A helix that mixes hydrophobic side chains with charged ones poses a double problem of recognition: a partner must cover the nonpolar surface while accommodating charges that are otherwise well served by water. The C-terminal helix of UPF0297 protein Halha_2067, from the Terrabacteria group, presented such a site to a 94-residue minibinder. All structures and outcomes here were computed from predicted complexes, and none was measured.

Target sequence: MNDFDKTMMFKVDKEEESKVAKVLKEVYQALEERDYNPINQIVGYILSGDPAYITSHQNARSKIRQFERDEIIEELVKNYLKD

Starting binder sequence: GLSPAKLRELDIVAALIEMVGQRRLERFARERIAAGEESAAAVRDRAARVGRRIRRIAEETKKRLREEAMTEKQAKKLLRDTMEAIKAELEEVA

The binder faced the site with its first and third helices. Each candidate was made from the best design so far and compared with it.

The first candidate changed Q to M at position 22 and E to K at position 31, and predicted binding was essentially unaffected. Both positions lay in the binder's first helix, and neither made steady contact with the target before or after, which probably explained the indifference. The starting design was retained.

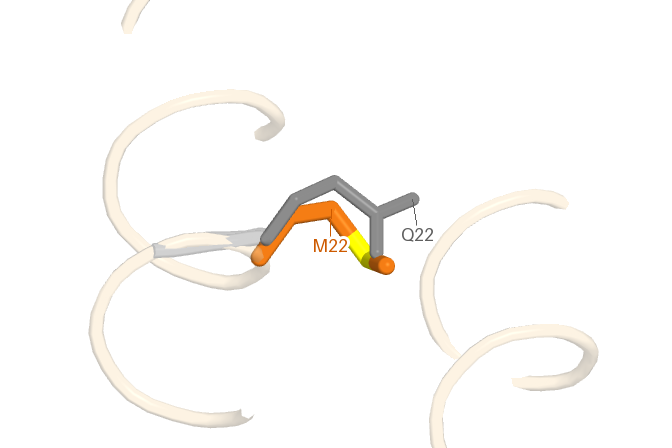
Q to M at binder position 22, with the old side chain gray and the new one orange; target residues, blue in close-ups, were too distant to be drawn. Only one of the repeated predictions is pictured each time, with dashes for its possible hydrogen bonds; the discussion ignores those that don't recur across predictions.

With K to V at position 6 and R to Y at position 24, both in the first helix, modelled binding remained about the same. Position 6 gave up only a glancing contact with target Y80. Binder R24 had formed salt bridges with target D70 and E74, whereas the tyrosine lay against E71 and E74 and hydrogen-bonded to the latter. These new contacts may have offset the losses, which included the bridge from binder R27 to target E68. Neither change was kept.

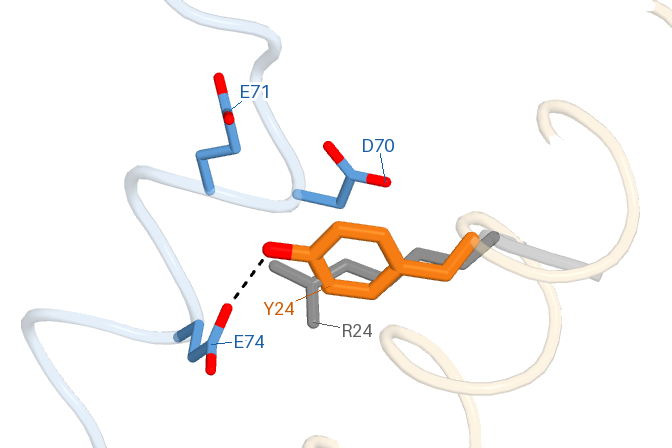
R to Y at binder position 24, with target D70, E71 and E74.

For E to Q at position 9, the computed outcome was flat. Either side chain hydrogen-bonded from the first helix to target Y80, suggesting that this contact did not require a charge. E9 stayed.

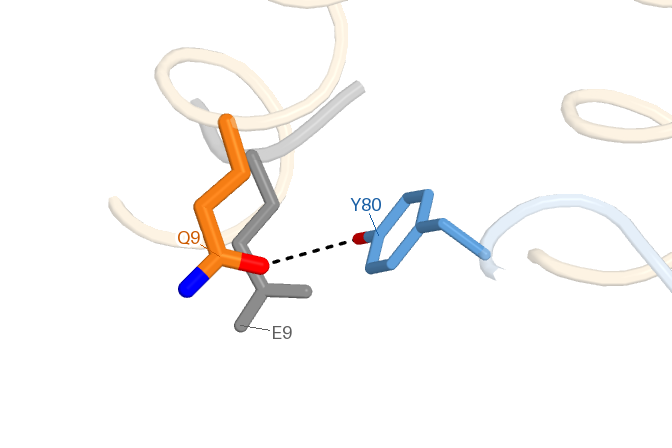
E to Q at binder position 9, beside target Y80.

The change of V to I at position 13 was predicted to be neutral for binding. Both residues rested against target Y80 and L81, so the extra carbon apparently added little. The valine remained.

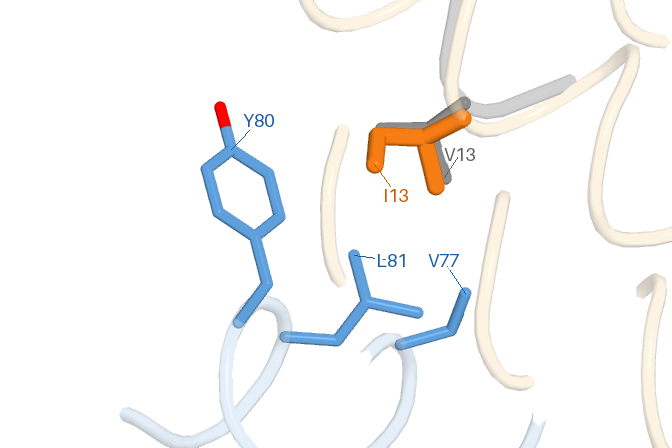
V to I at binder position 13, with target V77, Y80 and L81.

A candidate combining A to G at position 15 with V to I at position 20 won on predicted binding. Position 15 had no lasting contact in either form. Binder V20 had touched target D70 and I73, while isoleucine lay against I73 and E74. The larger hydrophobic group plausibly fitted this stretch better, although neither change was tested alone. Both were carried forward.

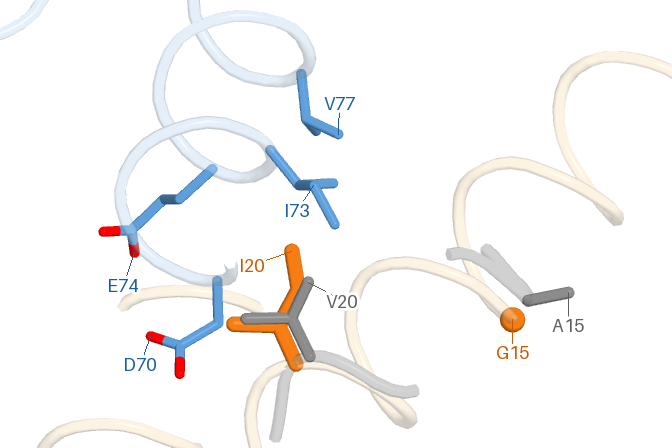
V to I at binder position 20 and A to G at position 15, with target D70, I73, E74 and V77.

The variant with R to N at position 24 lost on predicted affinity. Short, neutral asparagine only grazed target D70, where arginine had bridged to both D70 and E74. Binder R27 also lost hold of target E68, and binder K73 of target D83. Unlike the earlier tyrosine, asparagine seemed to lack the reach to compensate. R24 was retained.

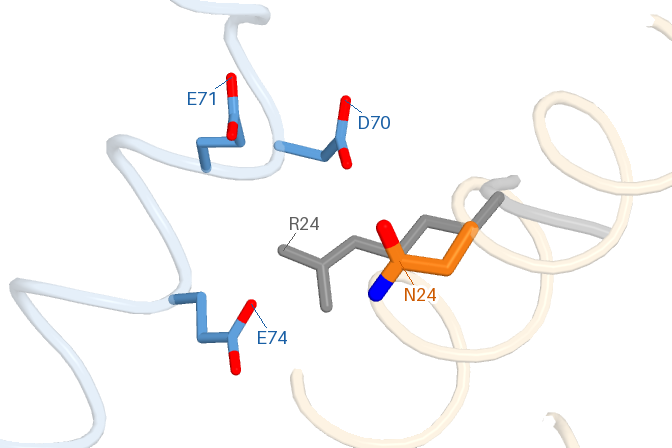
R to N at binder position 24, with target D70, E71 and E74.

With K to Y at position 87, in the third helix, modelled binding was better. The lysine had formed a salt bridge with target E74 but also sat near the positive charge of target K78. Tyrosine leaned on E74 and hydrogen-bonded to it, probably preserving a polar partnership while relieving the repulsion. Elsewhere, binder M19 met target I73, and binder M83 drew away from E74. This became the best design so far.

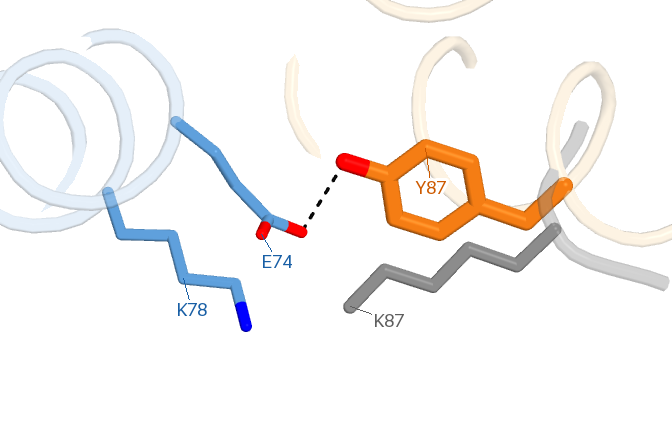
K to Y at binder position 87, with target E74 and K78.

On changing I to N at position 20 and R to F at position 24, predicted binding deteriorated sharply. The complex could not be modelled with confidence, so the new contacts were unknown. Placing a polar amide by target I73 and removing the charge that paired with D70 and E74 could each have contributed. Both changes were dropped.

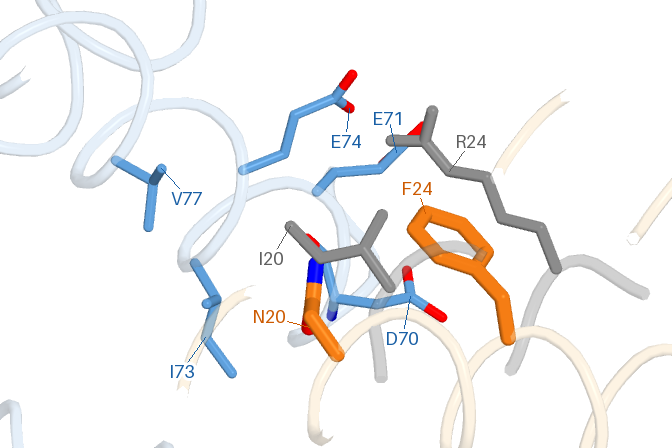
I to N at binder position 20 and R to F at position 24, with target D70, E71, I73, E74 and V77.

For I to Y at position 17, the computed outcome was strongly negative. The isoleucine had pressed against target V77 from the first helix, and the variant yielded no reliable binding arrangement. A long ring with a polar tip may have been too much for this aliphatic contact. I17 stayed.

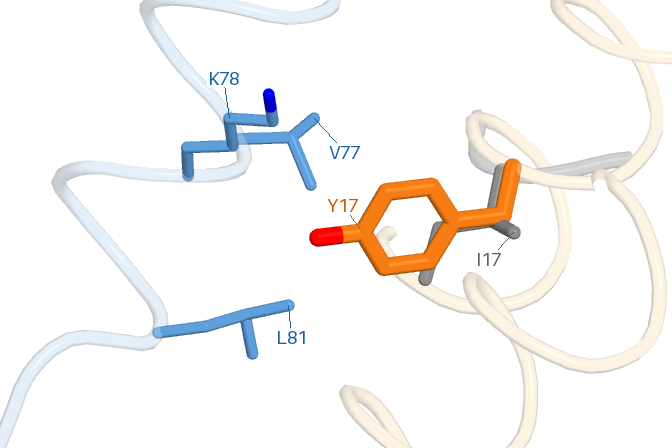
I to Y at binder position 17, overlaid on the earlier design's pose, with target V77, K78 and L81.

The change of R to M at position 23 was predicted to be favorable. Arginine had held a positive charge close to target R69, whereas methionine settled against R69 and D70, presumably replacing repulsion with close packing. Binder L16 also gained contact with target I73, and binder R24 packed against target D70, although binder V13 parted from target L81. The methionine was carried forward.

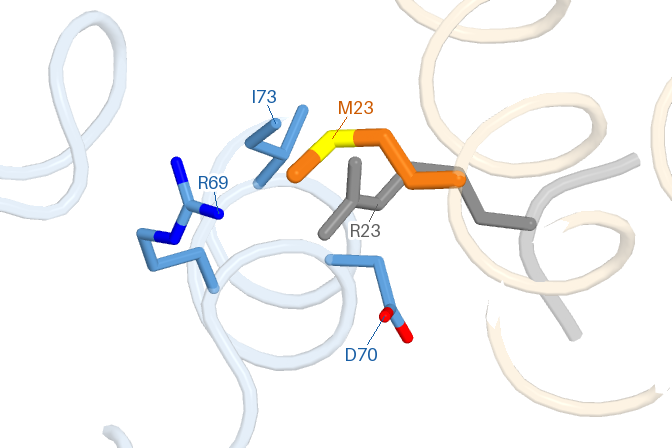
R to M at binder position 23, with target R69, D70 and I73.

Against the best design so far, L to F at position 79 lost on modelled binding. Both side chains met target L81 from the third helix. With the ring present, binder I20 reached target V77, but binder L16 and M19 both left target I73, suggesting that added bulk on one helix disturbed the seating of the other. The leucine was kept.

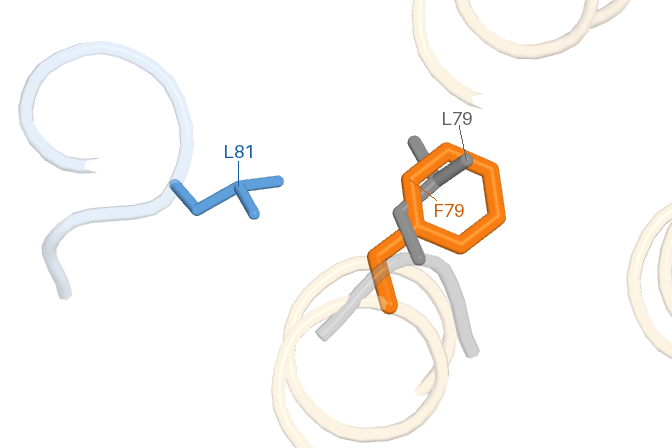
L to F at binder position 79, beside target L81.

The variant with E to W at position 9 lost heavily on predicted affinity. Like glutamate, tryptophan touched target Y80 and hydrogen-bonded to it, so the local contacts did not explain the result. Binder L16 and M19 again separated from target I73, which may have accounted for part of the loss. E9 remained.

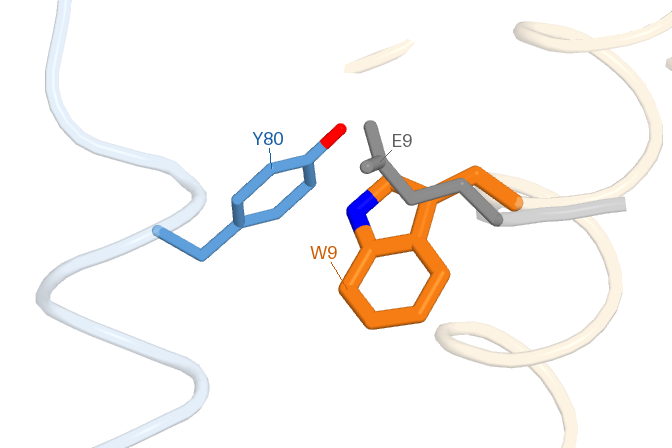
E to W at binder position 9, beside target Y80.

With L to W at position 16 and Y to K at position 87, computed binding was worse. Tryptophan kept the leucine's contacts with target I73 and V77 and added L76. Lysine regained its salt bridge with target E74 along with its proximity to target K78, which binder M83 no longer touched. Since this reversed an earlier gain, the lysine was a plausible cause, and the effect of tryptophan remained unresolved. Neither was adopted.

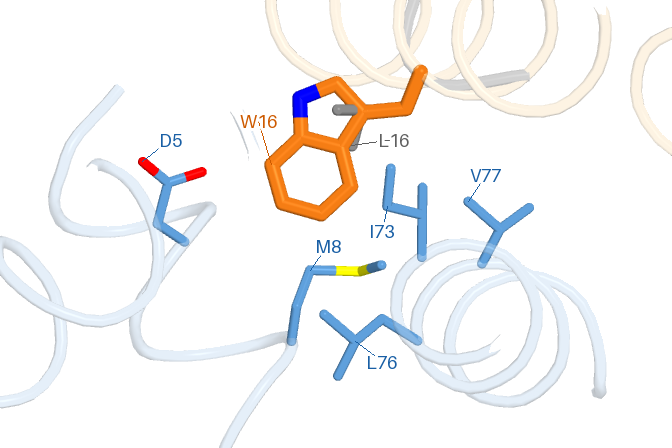
L to W at binder position 16, with the old binder overlaid on the new pose, and target D5, M8, I73, L76 and V77.

On changing L to V at position 16, predicted binding deteriorated. Leucine had covered target I73 and V77, but valine only brushed them, apparently too short to span the gap. L16 was retained.

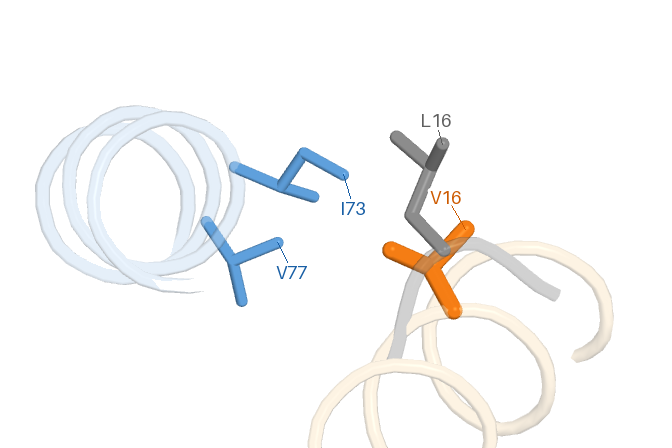
L to V at binder position 16, with target I73 and V77.

For R to M at position 24 together with R to Q at position 27, the computed outcome was strongly negative. The arginines, a helical turn apart, had shared salt bridges across target E68, D70 and E74. Methionine scarcely reached D70, and glutamine made no steady contact. Leaving this acidic cluster without countercharges probably caused the loss, though the share of each change was unknown. Both arginines stayed.

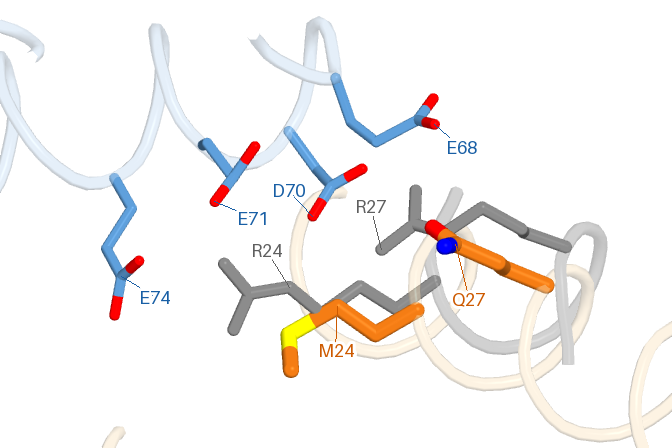
R to M at binder position 24 and R to Q at position 27, with target E68, D70, E71 and E74.

The change of A to E at position 5 was predicted to be neutral. Neither residue engaged the target from this site near the start of the first helix, and the alanine was kept.

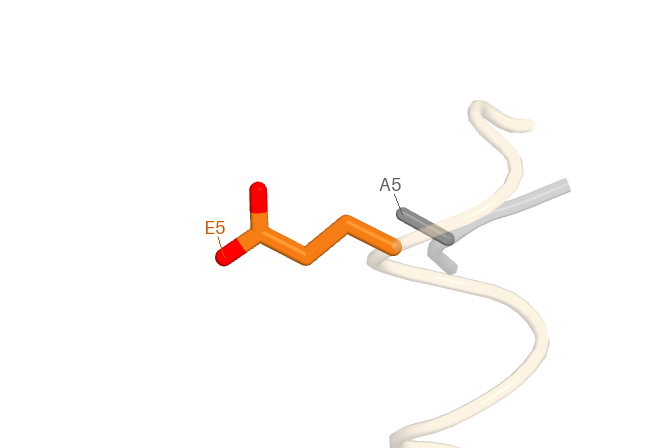
A to E at binder position 5, with no target residue near enough to be drawn.

The best design overall thus carried G15, I20, M23 and Y87. Its interface was modelled with confidence, and it was predicted to bind far better than the starting design.

Final binder sequence: GLSPAKLRELDIVAGLIEMIGQMRLERFARERIAAGEESAAAVRDRAARVGRRIRRIAEETKKRLREEAMTEKQAKKLLRDTMEAIYAELEEVA

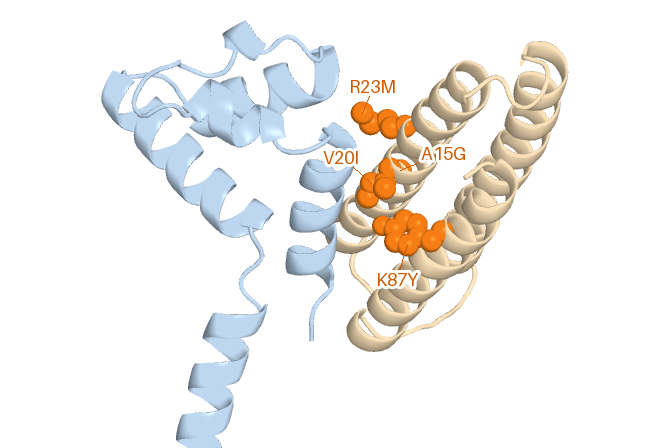
The final complex, with the target pale blue, the binder pale orange and the side chains that differed from the start as orange spheres.

Taken together, the predictions favored a binder with a fitted aliphatic face and selectively placed charge. Binder L16, I17 and I20, assisted by M19, covered target I73 and V77. Binder L79 and M83 extended the cover over target L81, V77 and K78, while binder K76 and R80 hydrogen-bonded to the target backbone at Y80 and L81. Binder position 9 suited a modest hydrogen-bonding residue, E or Q, opposite target Y80. The models disfavored the aromatic replacements tried at positions 9, 17 and 79, and a shorter side chain at 16.

Positive charge was favored at binder positions 24 and 27, where arginines reached target E68, D70 and E74, although tyrosine appeared tolerable at 24. It was best avoided at binder positions 23 and 87, beside target R69 and K78, where the predictions preferred a neutral methionine and a hydrogen-bonding tyrosine, respectively.